The site on this bacterial MoaD/ThiS family protein poses a mixed chemical problem. It sets an exposed strand edge, whose backbone offers hydrogen bonds, beside a helix rich in glutamate, with a few aliphatic side chains between them. A binder, here a nanobody, has to cover those hydrophobic groups while finding partners for the polar ones. All the structures and outcomes that follow are computed, not measured.

Target: MNKLQVLGRAGHTELVWEREKVEEEDPETLEVIAEAERIVNEAFARGQAVFRLDDPDGTAERIHEFDATAPLTVVVPRIAGG

Starting nanobody: QVQLQESGGGLVQAGGSLRLSCAKSGRTDSLKTTGWFRQAPGKEREFVAAISRGGLATNYADSVKGRFTILRDKGMNTAYLQMNSLEPEDTAVYYCAATTRILSTEEEYDFWGQGTQVTVSS

Predicted structure:
Amino acid sequence: MNKLQVLGRAGHTELVWEREKVEEEDPETLEVIAEAERIVNEAFARGQAVFRLDDPDGTAERIHEFDATAPLTVVVPRIAGG
Amino acid sequence: QVQLQESGGGLVQAGGSLRLSCAKSGRTDSLKTTGWFRQAPGKEREFVAAISRGGLATNYADSVKGRFTILRDKGMNTAYLQMNSLEPEDTAVYYCAATTRILSTEEEYDFWGQGTQVTVSS
């Protein structure tokens, strides 16, 4: 299972997909991945930090490119003034 | 033609629970996201929660995260909002809405129900 989490004080968005469904070219899965990529690229354009975690308990690695194979991608809110 | 009908509203004491239902009928094949919105008297309507048709995408407002869960009934065109740990501030008319897009803003929801009243007494 692959997941994008977008964290924020205004809400919490979660998109999930599975490798098997990508290989099957499931239409909803492909659409969700396209939306995840759009969100992550928009976050990069706004200067937001994006992290990858290979393990829920592991160390977050900051990334600069969307990777649909990452187990967990996390977009964090932009911190004003900072 | 798409029709949305909410049900399950009512009066509940603080700390209580309610489950809202949204039955969708008509030409629903193109609908990709179902959402819940709410409006308290004198306030602007606000987003509550949304879920995609397949359940792969969800979104919750920060004020309800951890207390509310959006659910869907596969093949039945019904979405649910399970509301736990209700607070007086949750008092509002709750609207079901639907869109042909994945995880859209309120302005992109094309179909709306008439609303169901939820009242949380202290």
């Amino acid at each position: 299972m692959n997941k994008l989490q977008v964290l924020g004080r205004a809400g919490h968005t979660e998109l999930v997909w599975e490798r098997e469904k990508v290989e099957e070219e499931d239409p909803e899965t492909l659409e969700v991945i396209a939306e995840a990529e759009r969100i992550v690229n928009e976050a990069f354009a706004r200067g937001q930090a994006v992290f990858r975690l290979d393990d829920p308990d592991g160390t977050a690695e900051r990334i600069h490119e969307f990777d649909a194979t990452a187990p967990l991608t996390v977009v964090v809110p932009r911190i004003a003034g900072g | 033609q798409v029709q949305l009908q909410e049900s399950g509203g009512g009066l509940v004491q603080a700390g209580g629970s309610l489950r809202l239902s949204c039955a969708k009928s008509g030409r629903t094949d193109s609908l990709k996201t179902t959402g819940w919105f709410r409006q308290a008297p004198g306030k602007e309507r606000e987003f509550v929660a949304a879920i995609s048709r397949g359940g792969l995408a969800t979104n919750y407002a920060d004020s309800v995260k951890g207390r509310f869960t959006i659910l869907r009934d596969k093949g039945m065109n019904t979405a649910y909002l399970q509301m736990n740990s209700l607070e007086p501030e949750d008092t509002a008319v709750y609207y079901c809405a639907a869109t042909t897009r994945i995880l859209s803003t309120e302005e992109e929801y094309d179909f709306w129900g008439q609303g169901t009243q939820v009242t949380v007494s202290s």

Numbering is sequential along each chain and follows no antibody scheme. In the starting model, the binder's CDR2 and adjoining framework pair with the target's strand at His12, Glu14 and Val16, while all three CDRs reach the helix. Each trial mutates the parent, meaning the best design so far.

The first trial is S104G, at a CDR3 serine with no steady target contact. The predicted effect on binding is favorable. Glycine makes no steady contact either, and the binder's Leu103 stops packing on the target's Leu15. The contacts do not explain the gain, though the loop may benefit from extra backbone freedom. This variant becomes the parent.

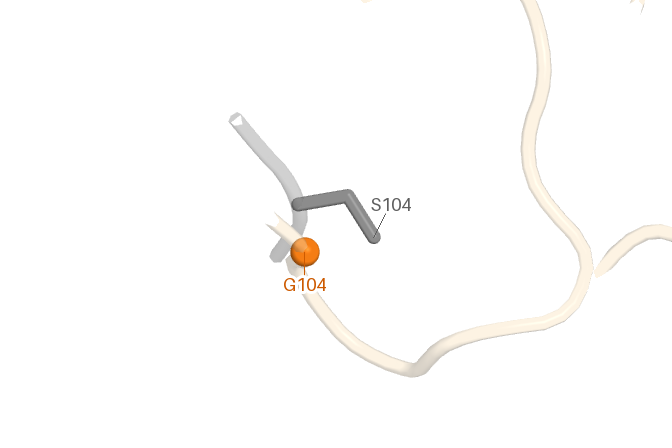
S104G, with no target residue close enough to draw; close-ups show the old side chain in gray, the new one in orange and target residues in blue. Each close-up shows one of several predicted models, with close polar atoms joined by dashes; the discussion ignores those that don't recur across predictions.

L56D replaces a CDR2 leucine that pairs backbones with the target's Val16 and packs on Val16, Glu28 and Val32. The predicted outcome for engagement of the target is a loss. Aspartate keeps only the Val16 contacts, and the binder's Ser52 loses its hydrogen bond to Glu28, although Ala57 gains packing on the target's Leu15. A carboxylate probably sits poorly between valines and near a glutamate.

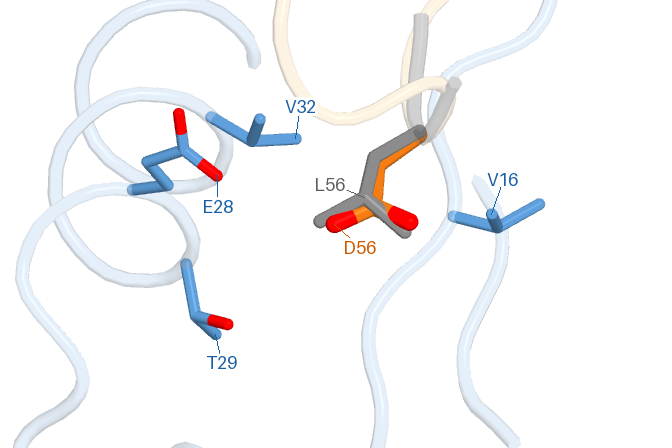
L56D with the target's Val16, Glu28, Thr29 and Val32.

T58I alters a CDR2 threonine that pairs backbones with the target's Glu14. In this variant, the binder's modelled hold is much weaker. The pairing survives, and the binder's Leu56 adds packing on the target's Thr29, so the contacts offer no clear cause. The missing hydroxyl is one suspect.

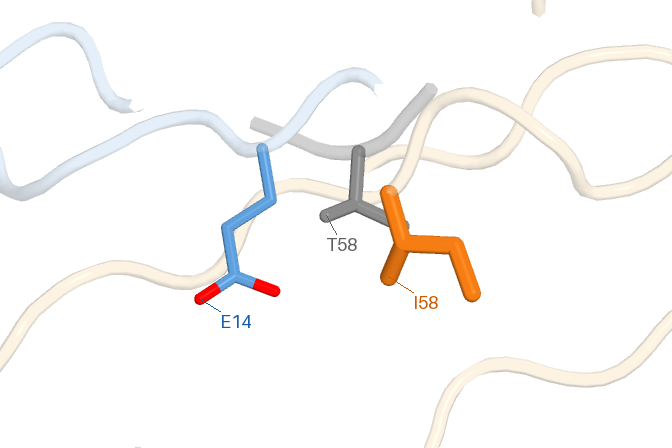
T58I with the target's Glu14.

K32S and G54N come together. The binder's Lys32, in CDR1, packs on and forms a salt bridge with the target's Glu31, while Gly54, in CDR2, hydrogen-bonds through its backbone to Glu28. Predicted binding goes down sharply, and the model cannot place the binder reliably. Two links to the helix are disturbed at once, so this trial cannot divide the blame.

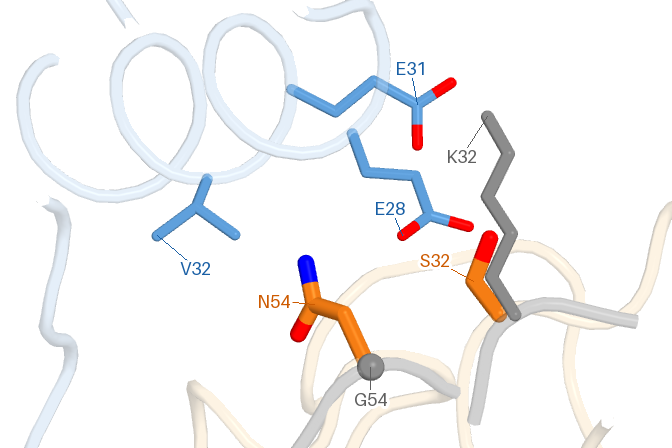
K32S and G54N with the target's Glu28, Glu31 and Val32.

Consider T58V, again at the threonine paired with the target's Glu14. Relative to the parent, predicted affinity is lowered, with the backbone bond intact. Valine nearly matches threonine in shape, which suggests that polarity matters here.

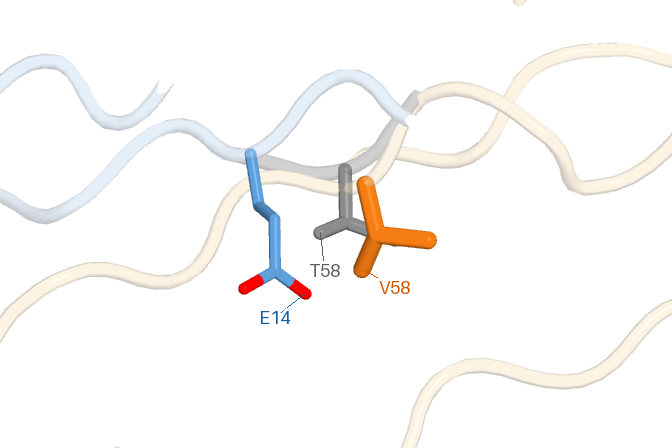
T58V with the target's Glu14.

G55T adds a side chain to a CDR2 glycine that only grazes the target's Glu28. The computed effect is unfavorable. The binder shifts, and Thr55 packs on the target's Leu15 and Val32 and hydrogen-bonds to the Val16 backbone. Its neighbors Leu56 and Ala57 gain contacts too, but Ser52 and Gly54 lose their bonds to Glu28, and Lys32 its packing on Glu31. Those helix contacts seem worth more than their replacements.

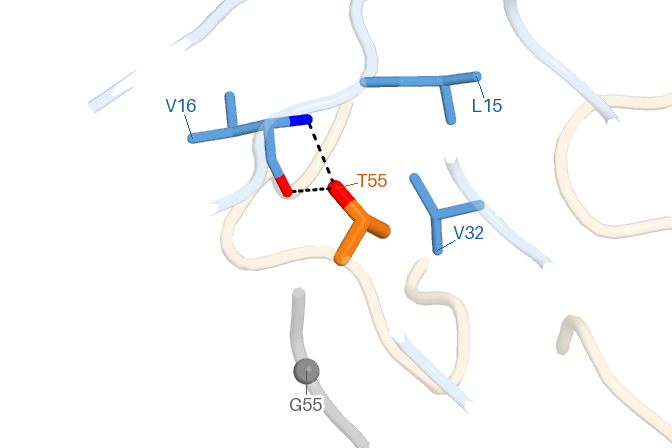
G55T with the target's Leu15, Val16 and Val32, the old binder laid onto the new pose.

T58L puts leucine opposite the target's Glu14, where threonine makes its backbone bond. The predicted outcome is a loss. That bond persists, and the binder's Leu56 gains a backbone bond to Glu28 and Leu103 packs on Thr13 and Leu15, while Lys65 leaves the target's His12. Three aliphatic replacements have now fared worse, plausibly because threonine combines a taste for strands with a polar group.

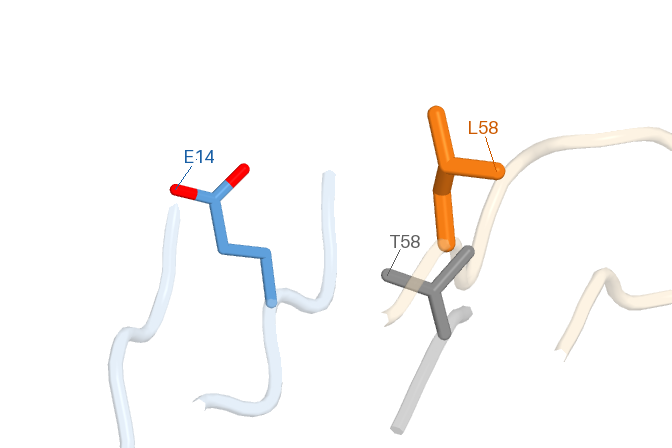
T58L with the target's Glu14.

R53P changes a CDR2 arginine that just brushes the target's Glu28. The modelled hold on the target is weaker. Proline makes the same marginal contact, so any explanation is tentative: it may constrain the loop, and it removes a positive charge near an acidic helix.

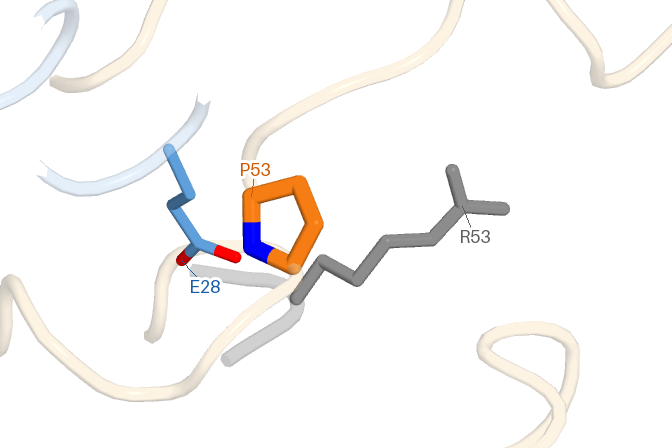
R53P with the target's Glu28.

L56G strips away the side chain that lies on the target's Val16, Glu28 and Val32. Predicted binding goes down. The backbone still pairs with Val16, but the packing vanishes, along with the bond from the binder's Ser52 to Glu28. Leucine probably both covers this patch and steadies the loop.

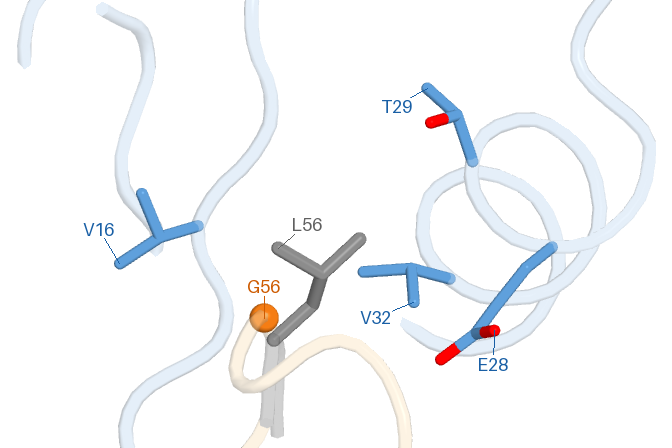
L56G with the target's Val16, Glu28, Thr29 and Val32.

Now take L56I, which swaps that leucine, spanning the target's strand and helix, for its isomer. Predicted affinity is greatly lowered, and no dependable pose emerges. Hydrophobicity alone appears insufficient; branching next to the backbone may crowd the loop.

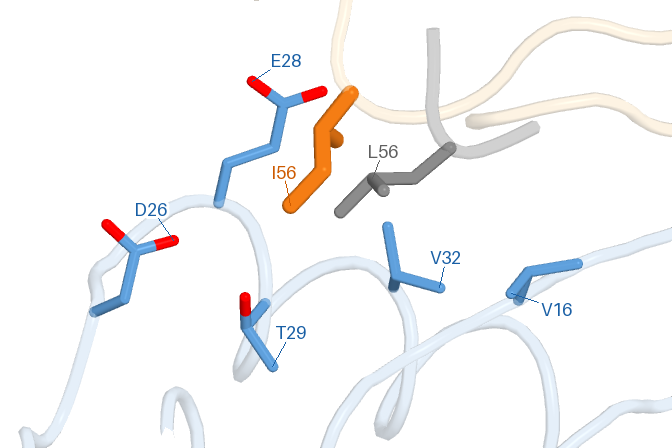
L56I with the target's Val16, Asp26, Glu28, Thr29 and Val32.

I102A shortens a CDR3 isoleucine that packs on the target's Glu31 and Glu35. The computed effect is strongly unfavorable, leaving the binder's position uncertain. Glutamates have nonpolar stems, and alanine is presumably too short to cover them.

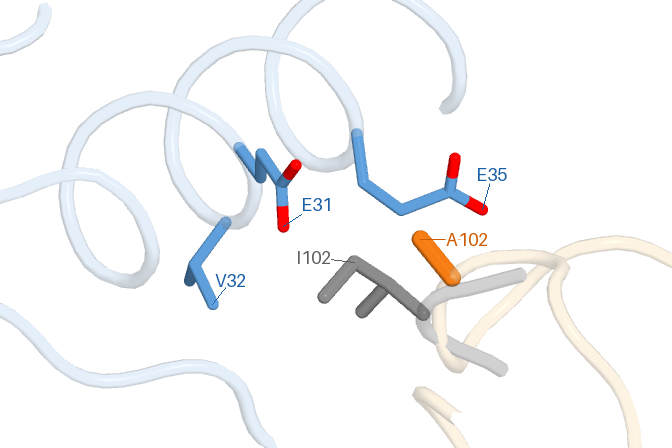
I102A with the target's Glu31, Val32 and Glu35, the variant laid onto the earlier design's pose.

G54N returns alone, at the glycine whose backbone bonds to the target's Glu28. The predicted outcome is a loss. Asparagine makes a hydrogen bond to Glu28, but the binder's Ser52 and Leu56 lose their contacts with that glutamate, perhaps because the added side chain displaces it. The drop is smaller than with K32S included, which suggests that Lys32 also contributes.

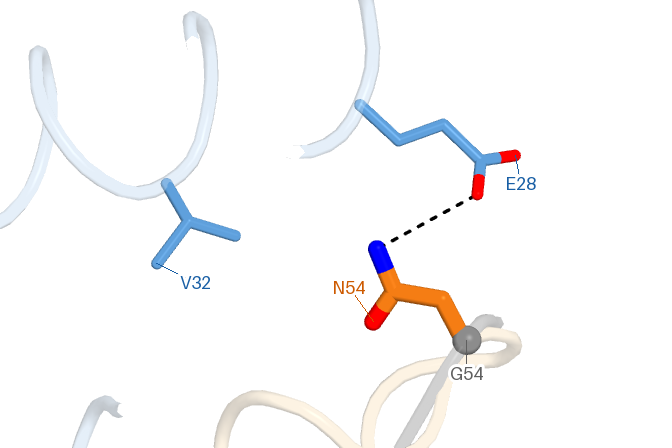
G54N with the target's Glu28 and Val32.

G54A and L56F together enlarge the glycine bonded to the target's Glu28 and the leucine lying on Val16, Glu28 and Val32. The modelled hold is far weaker, with no trustworthy pose. A methyl group may crowd the turn or the ring may fit badly, but neither mutation is tested alone.

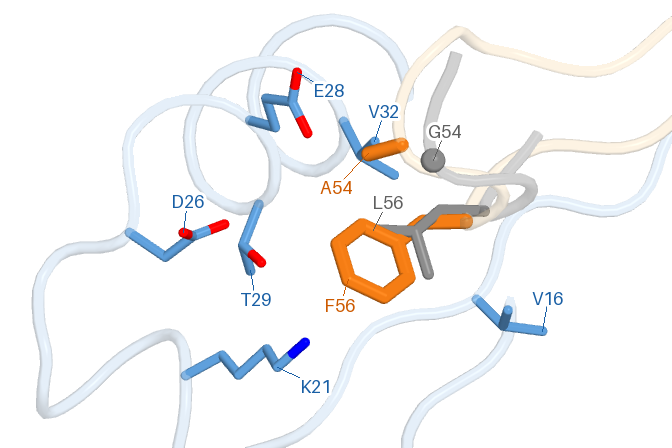
G54A and L56F with the target's Val16, Lys21, Asp26, Glu28, Thr29 and Val32.

N59R replaces a CDR2 asparagine that hydrogen-bonds to the target's Thr13. Predicted binding goes up. Arginine keeps a bond to Thr13, and the binder's Ala57 now packs on Leu15. Its length and positive charge may suit this acidic target, though no new salt bridge appears. The parent now carries S104G and N59R.

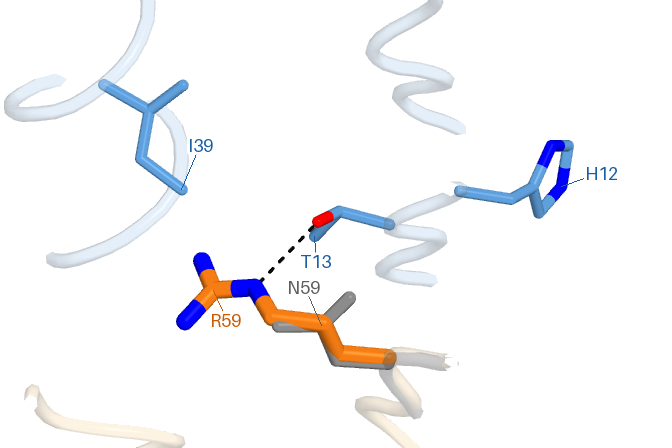
N59R with the target's His12, Thr13 and Ile39.

Consider L56P, at a leucine that in this parent pairs with the target's Val16 and packs on Val16 and Val32. Predicted affinity is greatly lowered. Proline keeps all these contacts, so they do not account for the result. Its rigid ring and lack of an amide hydrogen may strain the loop.

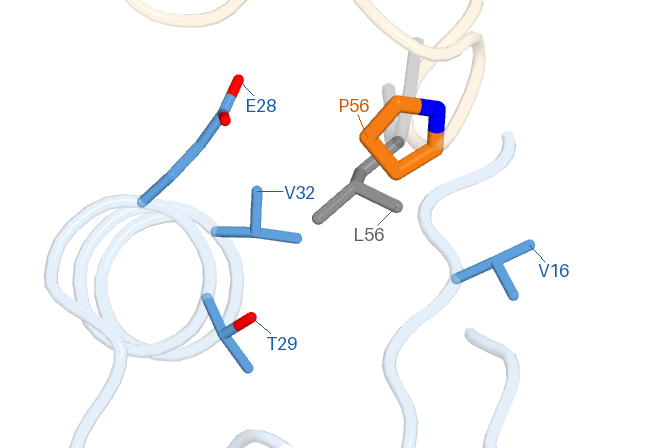
L56P with the target's Val16, Glu28, Thr29 and Val32.

L56W and I102L change both the leucine on the target's Val16 and Val32 and the isoleucine on Glu31 and Glu35. The computed effect is favorable. Trp56 keeps the strand pairing and packs on Val16, Glu18, Lys21 and Glu28, giving up Val32, which Leu102 now touches along with Glu31 and Glu35. The backbones of the binder's Gly55 and Trp56 gain bonds to Glu28, while Ala57 leaves Leu15. The two side chains may complement each other, but neither can be credited separately. Both mutations join the parent.

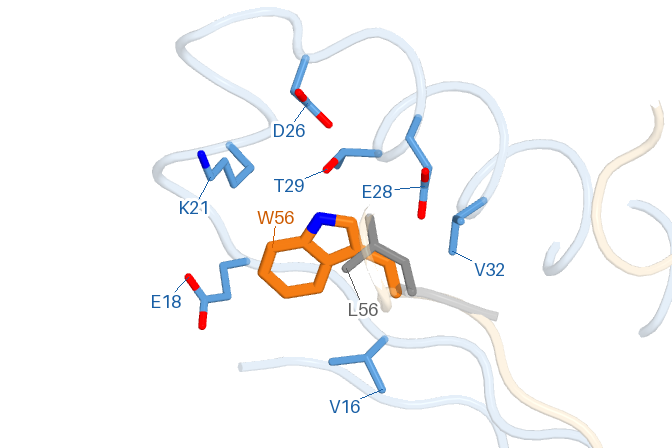
L56W with the target's Val16, Glu18, Lys21, Asp26, Glu28, Thr29 and Val32.

S52F replaces the CDR2 serine that hydrogen-bonds to the target's Glu28. The predicted outcome is a large loss, and the model finds no convincing placement. Phenylalanine cannot donate that bond and is probably too bulky here.

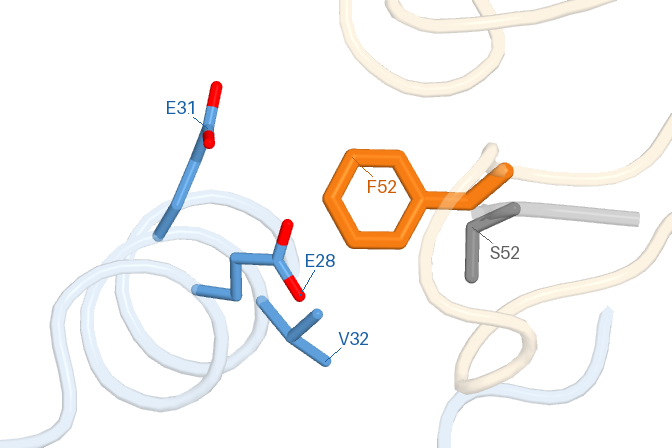
S52F with the target's Glu28, Glu31 and Val32.

G55H alters a glycine whose backbone now bonds to the target's Glu28. The modelled hold is much weaker, and the pose becomes unreliable. As with threonine, a side chain here probably disturbs the turn around that glutamate.

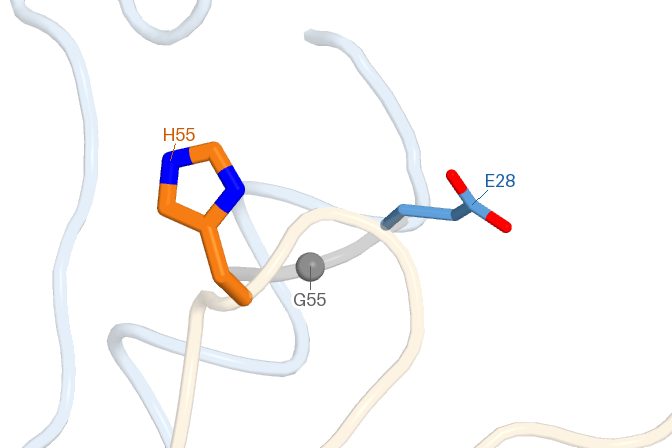
G55H with the target's Glu28.

The best design overall carries L56W, N59R, I102L and S104G. It has a confidently modelled interface and is predicted to bind far better than the starting nanobody.

Final nanobody: QVQLQESGGGLVQAGGSLRLSCAKSGRTDSLKTTGWFRQAPGKEREFVAAISRGGWATRYADSVKGRFTILRDKGMNTAYLQMNSLEPEDTAVYYCAATTRLLGTEEEYDFWGQGTQVTVSS

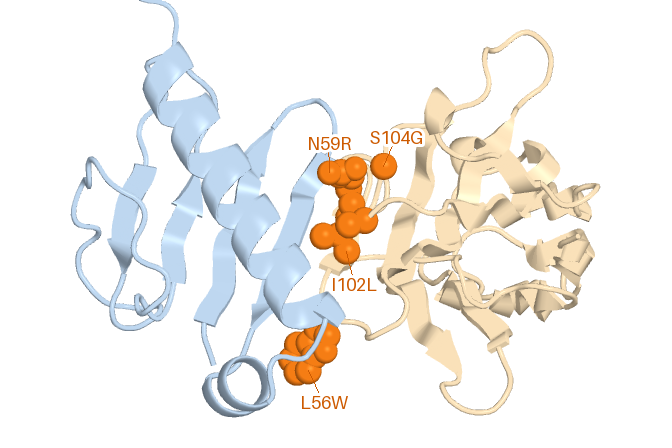
The final complex, with the target in pale blue, the binder in pale orange and side chains that differ from the start as orange spheres.

The predictions favor a binder that holds strand and helix together. Along the strand, the backbones of binder residues 56, 58 and 60 pair with the target's Val16, Glu14 and His12. Threonine is preferred at 58 and arginine at 59, against the target's Thr13, while the binder's Lys65 rests on His12. On the helix, the target's Glu28 wants hydrogen bonds from a compact loop, with serine at 52 and glycines at 54 and 55, and Glu31 pairs with the binder's Lys32. Binder positions 56 and 102 need substantial hydrophobic side chains of suitable shape, with tryptophan and leucine the best combination tried. Away from direct contact, glycine is favored at 104.

The predictions argue against added bulk at 52, 54 or 55, proline at 53 or 56, aliphatic residues at 58, aspartate, glycine or isoleucine at 56, and alanine at 102. They also caution against gaining contacts elsewhere at the expense of the hydrogen bonds around the target's Glu28.